# A minibinder for a Lachnoclostridium rhodanese domain

The target was a rhodanese domain-containing protein from Lachnoclostridium sp. An14.

Target sequence: MITGDLLDRWLDQGVPLLLADLRSREEYESGHLRGAVNVPFEELFGAAGEWRDGAELSDGLRELSGALRSLPPGAPLVFYCGRGAKSMRACGRLCRLGWPVADLAGGLLYYRGKYL

Starting binder: SRRYEEYYRAFERTDELIDRVLESGGKLSPEELEAIRREMSRIIERIRRQKSKEAKIVAEILAEYKKRLFG

The predicted pose of the binder on its target:
């Protein structure tokens, strides 16, 4: 869990990271954090967020894994959504699998930084 | 961790309550709205009792959501 202030500091400093917007395509196109890629939550885990350890990676997870490999080792994958619940769920599941994940606390609704 | 799971549940429940109000289209009774408001307040209070730096941030976010929903 990270705050918008910490995220802004990372982005200001050019910290290598992957920023993923878990909202719908329509919501993403209406406005999103600068530099964010859109991978709707349902494309990661399905509509109910059901996923088992050892299952084949979804297309969304494969895309994110590939993008992370192009960054320095340990570069964080930062999830955000509208209000923060889906990003916390995604972060919690992938953290158990050893992914370098963080979630933006409170999502876009709470975000007051300069990258929106 | 146990604390992260508690925060997730607080956000998830708050998200459900907000959606119930918004999806109602104004059709909830004053009693139903007050019950939702009280539940959001109880969630915030429960998080605040943890007294950690993270709990303070979470409680502030949830309190802002309650304020936006009810004024």
């Amino acid at each position: 869990m990270i705050t918008g202030d910490l995220l802004d500091r990372w982005l200001d400093q050019g910290v290598p990271l992957l920023l993923a917007d878990l909202r719908s395509r329509e919501e993403y196109e209406s406005g999103h954090l600068r530099g964010a890629v859109n991978v709707p939550f349902e494309e990661l885990f399905g509509a109910a967020g059901e996923w088992r350890d050892g299952a084949e990676l979804s297309d969304g997870l494969r895309e994110l894994s590939g993008a992370l490999r192009s960054l320095p080792p340990g570069a964080p994958l930062v999830f955000y959504c509208g209000r923060g619940a889906k990003s916390m769920r995604a972060c919690g599941r992938l953290c158990r699998l050893g992914w370098p994940v963080a979630d933006l606390a409170g999502g876009l609704l709470y975000y007051r930084g300069k990258y929106l | 961790s146990r604390r992260y799971e508690e925060y997730y549940r607080a956000f998830e429940r708050t998200d459900e309550l907000i959606d119930r109000v918004l999806e109602s289209g104004g059709k909830l009774s004053p009693e139903e709205l007050e019950a939702i408001r009280r539940e959001m307040s109880r969630i915030i209070e429960r998080i605040r009792r943890q007294k950690s730096k993270e709990a303070k941030i979470v409680a502030e976010i949830l309190a802002e959501y309650k304020k936006r929903l009810f004024g």

Every structure here, and every effect of a sequence change, was inferred from computed predictions rather than measured.

## The binder's helices near target Y110, R83 and A85

We began with E60L, which ranked far below the starting design. The glutamate, on binder helix 3, had only grazed target Y110, yet with leucine the complex could not be modelled reliably. So faint a contact did not explain the drop.

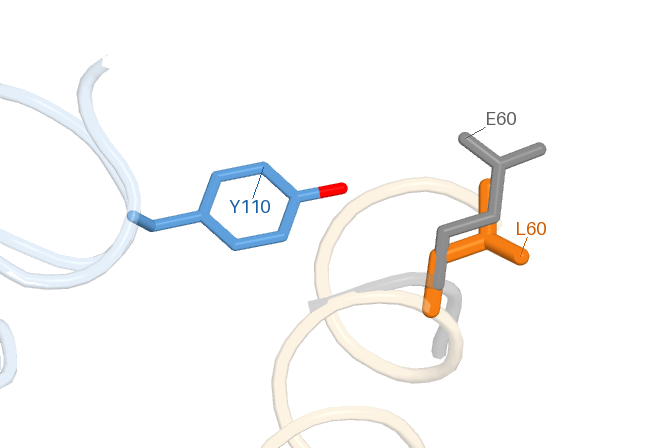
E60L beside target Y110, with the old side chain gray, the new one orange and the target's residues blue. The close-ups each come from a single predicted structure, whose polar contacts are dashed; only those that persist from model to model count as bonds in the text.

D15P was predicted to weaken binding severely. On helix 1, D15 had formed a salt bridge with target R83, and the mutant had no dependable binding geometry. Proline has no charge to offer and also tends to disrupt helices, so either could have mattered.

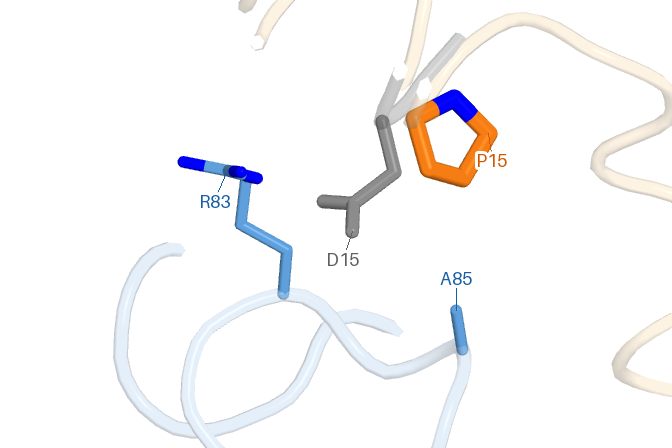
D15P overlaid on the earlier pose, with target R83 and A85.

With Y4R and D15L together, the modelled interface deteriorated sharply. Y4, on helix 1, had rested against target M88 and hydrogen-bonded to both its backbone and target D103. This mutant replaced that tyrosine and the acid at 15 at once, and its placement became uncertain. We could not divide the blame from this result.

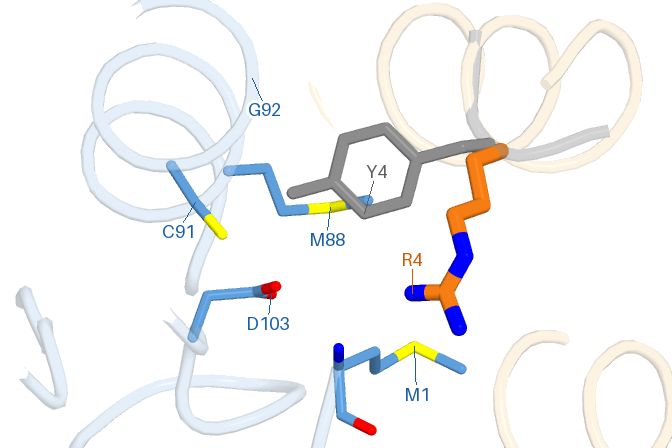
Y4R overlaid on the earlier pose, with target M88 and D103.

D19W ranked lower than the starting design. One helical turn beyond D15, D19 had made a second salt bridge to target R83. Tryptophan gave no trustworthy pose, plausibly because a bulky neutral ring cannot balance the arginine's charge.

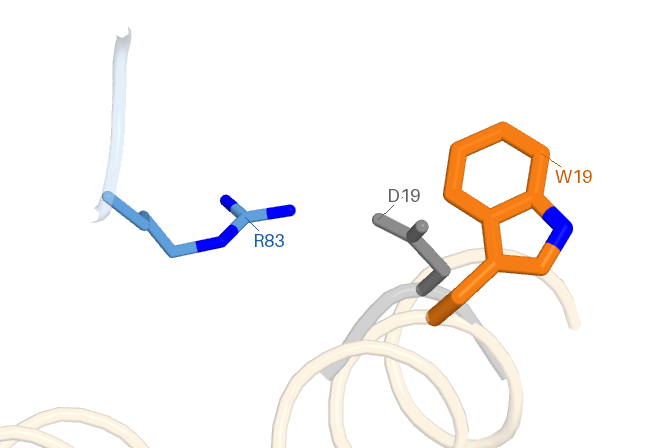
D19W beside target R83.

E12R was predicted to strengthen binding, and this mutant became the incumbent. Glutamate and arginine alike only brushed target A85 from helix 1, so the contacts left the gain unexplained.

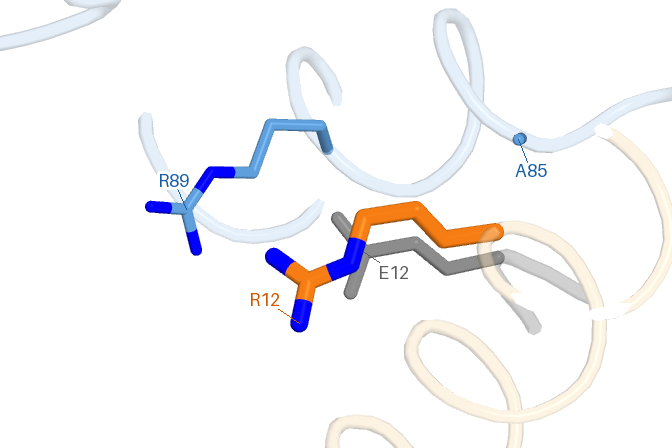
E12R with target A85 and R89.

## The target loop around Y110

Next came E64D, which improved the modelled interface greatly and was carried forward alongside E12R. The glutamate on helix 3 had lain against target Y110. Aspartate kept that contact and added a salt bridge to target R112. The charge was the same and the side chain just one carbon shorter, so the benefit probably came from where the carboxylate sat.

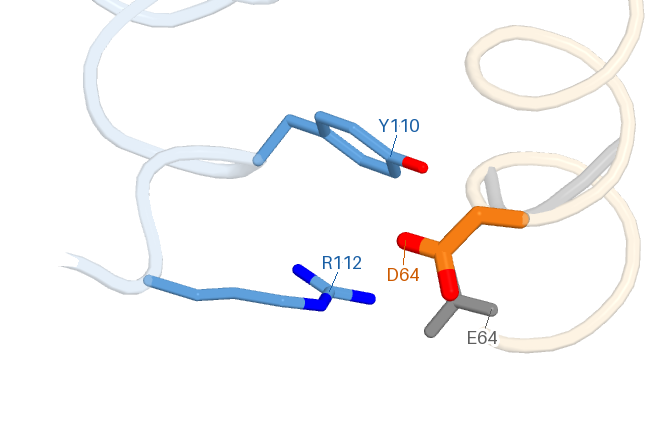
E64D with target Y110 and R112.

F11K with I61R ranked far worse than the incumbent. F11, on helix 1, had covered target A85 and M88, while I61, on helix 3, had nestled against target A105, G106 and Y110. No convincing complex emerged. Burying a charge at either largely nonpolar patch is likely to be costly, though this mutant could not separate the two.

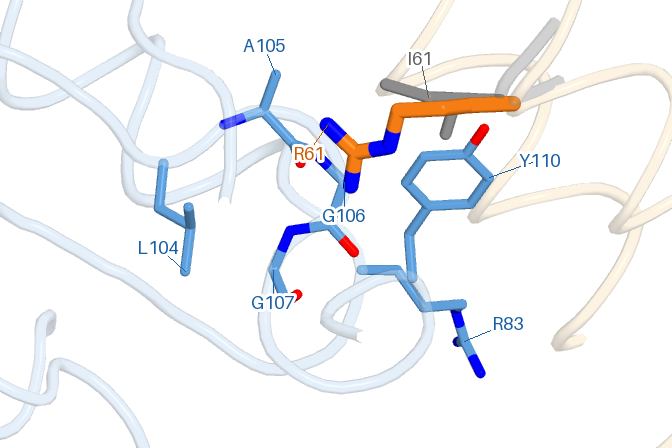
I61R overlaid on the earlier pose, with target A105, G106 and Y110.

## Helix 1, from target M88 to R83

Y8G was predicted to destabilize the complex. The tyrosine had spanned target A85, M88 and R89, whereas glycine scarcely reached M88. Binder Y4 picked up target C91 and binder Y7 met M88, but binder R12 now sat near the like charge of R89. Lost packing, perhaps with glycine's poor helix propensity, seemed to outweigh the new contacts.

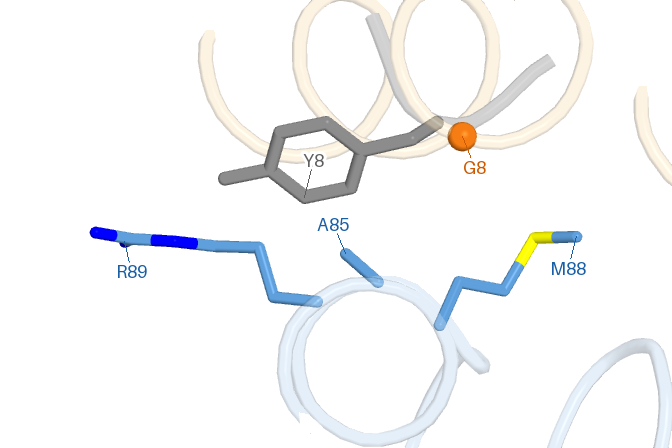
Y8G with target A85, M88 and R89.

Y4R, this time alone, ranked much lower. Arginine did form a salt bridge with target D103, but gave up the tyrosine's packing and its hydrogen bond to the M88 backbone. Binder Y7 gained contact with M88, while binder Y8 lost target A85. An attractive charge pair was apparently a poor trade for a ring that both packed and hydrogen-bonded.

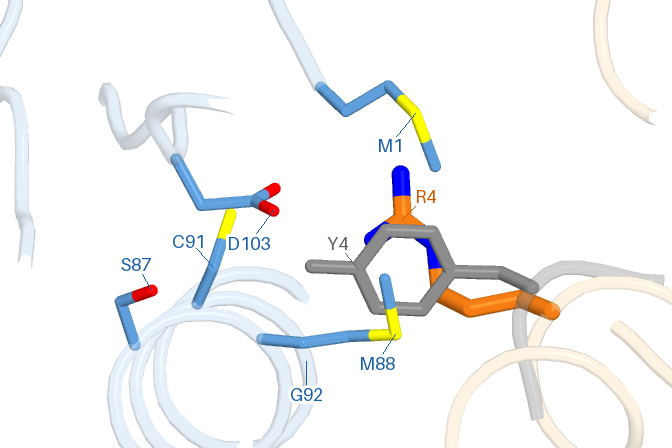
Y4R with target M88 and D103.

The modelled interface also deteriorated badly with Y4V and E60W, and the binder found no well-defined position. Valine lacks the reach and hydroxyl with which Y4 engaged target M88 and D103, and tryptophan added bulk where E60 had skimmed target Y110. Other substitutions at each position had already fared poorly alone, so either mutation might have been responsible.

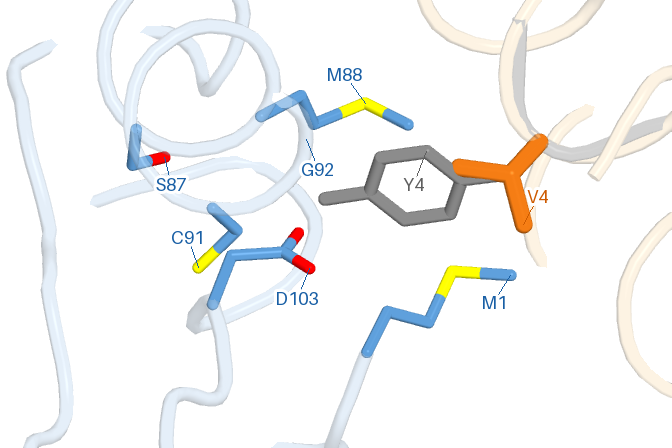
Y4V overlaid on the earlier pose, with target M88 and D103.

D19Y was predicted to weaken binding substantially. Tyrosine leaned on target R83 and hydrogen-bonded to it, but the salt bridge was gone. Elsewhere, binder Y4 gained target C91 and binder E54 lost target M1. Taken with D19W, this suggested that R83 favored a negative charge here over an aromatic ring.

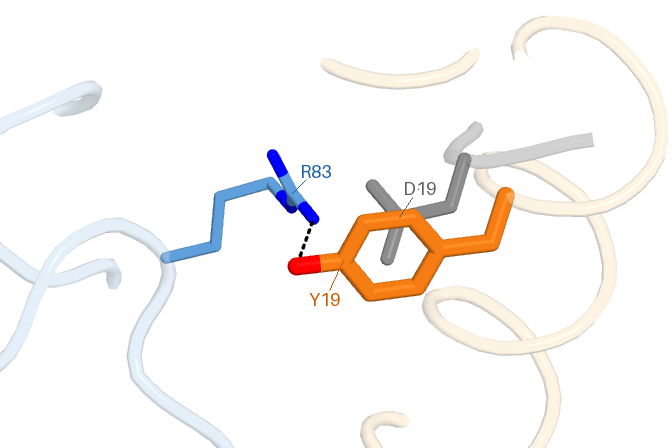
D19Y beside target R83.

On its own, D15L ranked far beneath the incumbent. Leucine could not reproduce the salt bridge to target R83, and the modelled placement was unreliable. Since leucine suits helices well, the loss of the carboxylate was the simplest explanation shared with D15P.

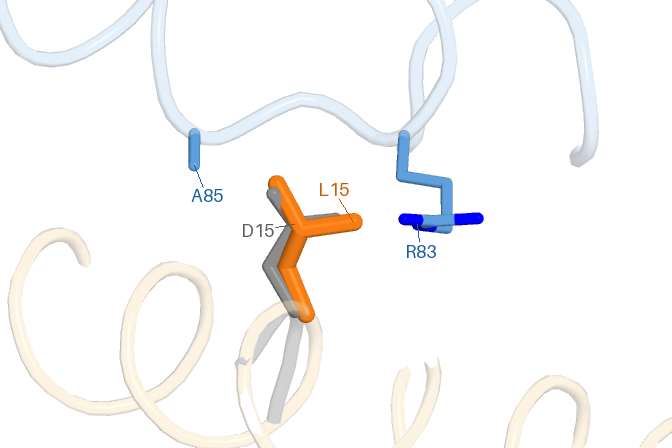
D15L overlaid on the earlier pose, with target R83 and A85.

## Helix 3 against target G106

I47F and Y65F together were predicted to stabilize the complex, and both joined the incumbent. Position 47, on helix 2, made no consistent target contact before or after. On helix 3, Y65 had hydrogen-bonded to the backbone of target R83 and G106. Phenylalanine gave up those bonds, kept the packing against R83, G106 and L109, and added Y110. Binder Y4 also reached target G92, and binder Y7 met target M88. Broader packing may have repaid the lost bonds, or F47 may have helped within the binder's fold; neither mutation was tested alone.

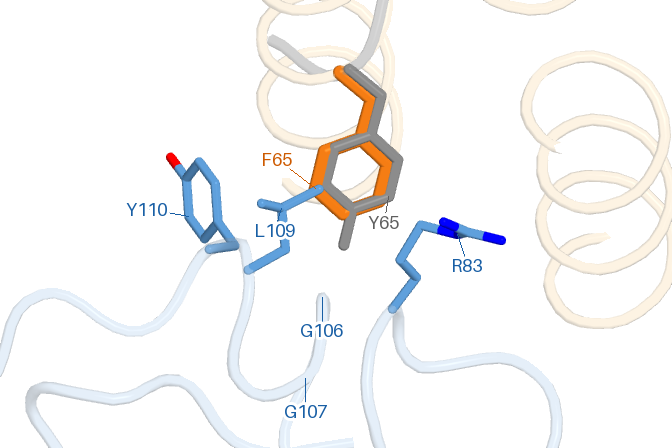
Y65F with target R83, G106, L109 and Y110.

With I61N, the modelled interface deteriorated steeply. Isoleucine had fitted against target A105, G106 and Y110, and asparagine left the pose unresolved. A smaller, polar amide was presumably a poor match for that surface.

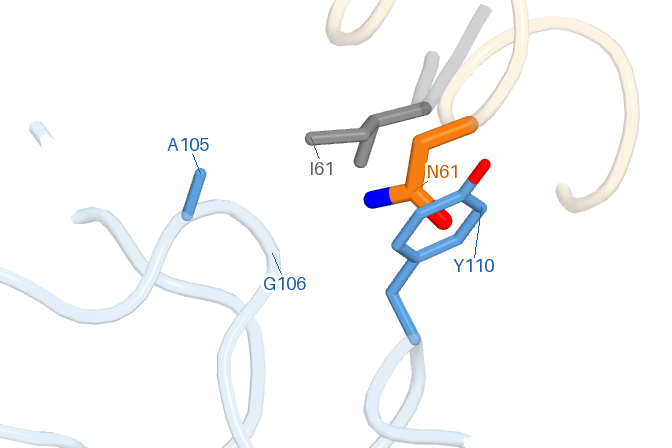
I61N overlaid on the earlier pose, with target A105, G106 and Y110.

I61L ranked far worse as well. Leucine matches isoleucine in size and greasiness, yet it gave no credible fit against the same three target residues. Hydrophobicity alone was therefore not enough, and the two mutants together suggested that isoleucine's particular branched shape mattered.

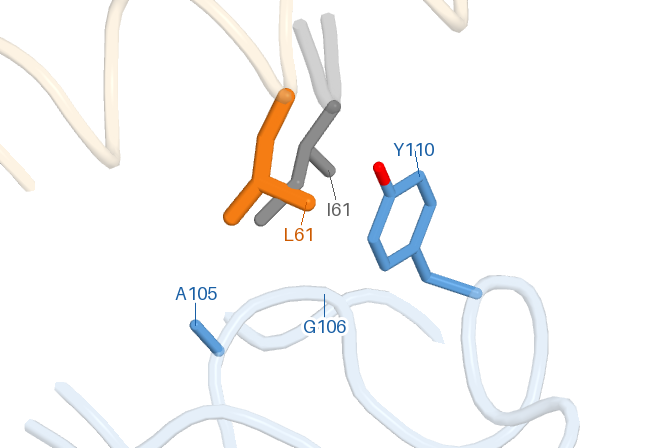
I61L with target A105, G106 and Y110.

## The aromatic rings on target M88

Y4F brought a large predicted weakening of binding. The ring still met target M88 and G92, but the hydrogen bonds to D103 and the M88 backbone vanished, as did the packing on C91 and D103. Only a hydroxyl had been removed, so that group appeared central to anchoring this end of helix 1.

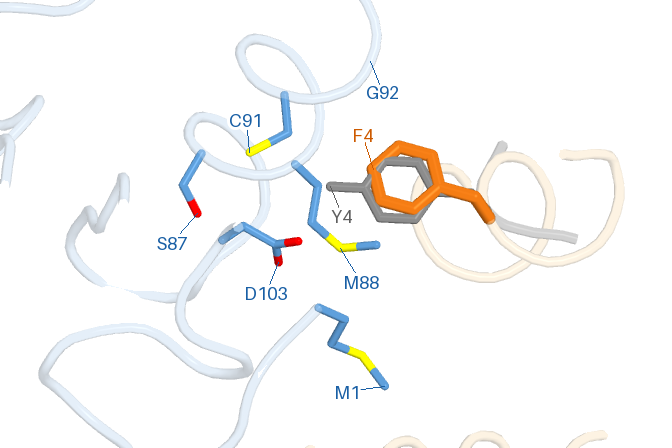
Y4F with target M88, C91, G92 and D103.

F11Y ranked much worse than the incumbent. Tyrosine kept the contacts with target A85 and M88 and extended to R83 and G84. However, binder Y4 traded its hydrogen bond to the M88 backbone for one to the backbone of target M1, binder Y7 gained M1, and binder Y8 lost M88. The added hydroxyl may have nudged helix 1 out of its favored seat.

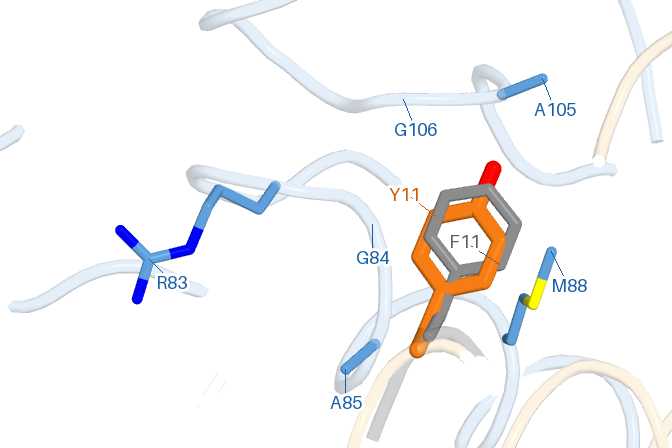
F11Y with target R83, G84, A85 and M88.

## The interface as a whole

The best design carried E12R, I47F, E64D and Y65F. It ranked far above the starting binder, and its interface was predicted with confidence.

Final binder: SRRYEEYYRAFRRTDELIDRVLESGGKLSPEELEAIRREMSRIIERFRRQKSKEAKIVAEILADFKKRLFG

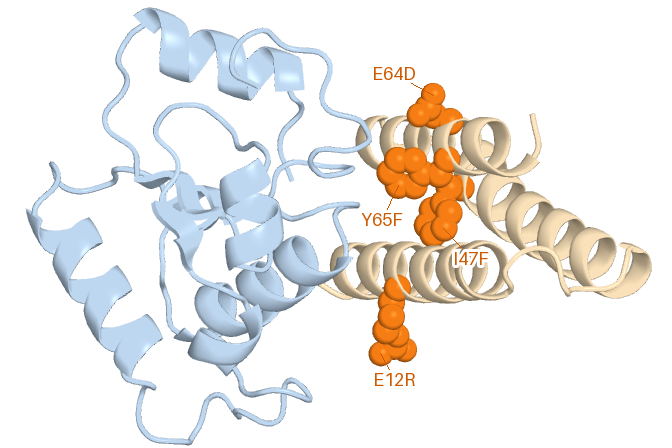
The whole final complex, with the target pale blue, the binder pale orange and the side chains that differ from the start as orange spheres.

So what did this target want? On binder helix 1, the predictions favored aromatic rings around target M88: tyrosine at 4 for its packing and hydrogen bonds, a substantial side chain such as tyrosine at 8, and phenylalanine at 11. Further along, they favored acids at both 15 and 19 to pair with target R83.

On helix 3, they favored isoleucine at 61 against target A105, G106 and Y110, and the short acid at 64 beside target R112. Phenylalanine at 65 was favored in company with F47, while R12 and E60 were preferred for reasons the contacts did not reveal. Binder positions 18, 54, 57, 58 and 68 also touched the target but were never varied.

The predictions argued against neutralizing either partner of target R83, stripping the ring from binder position 8, or assuming that a similar residue would do. Removing a hydroxyl at 4, adding one at 11 and moving a methyl branch at 61 each carried a large predicted cost.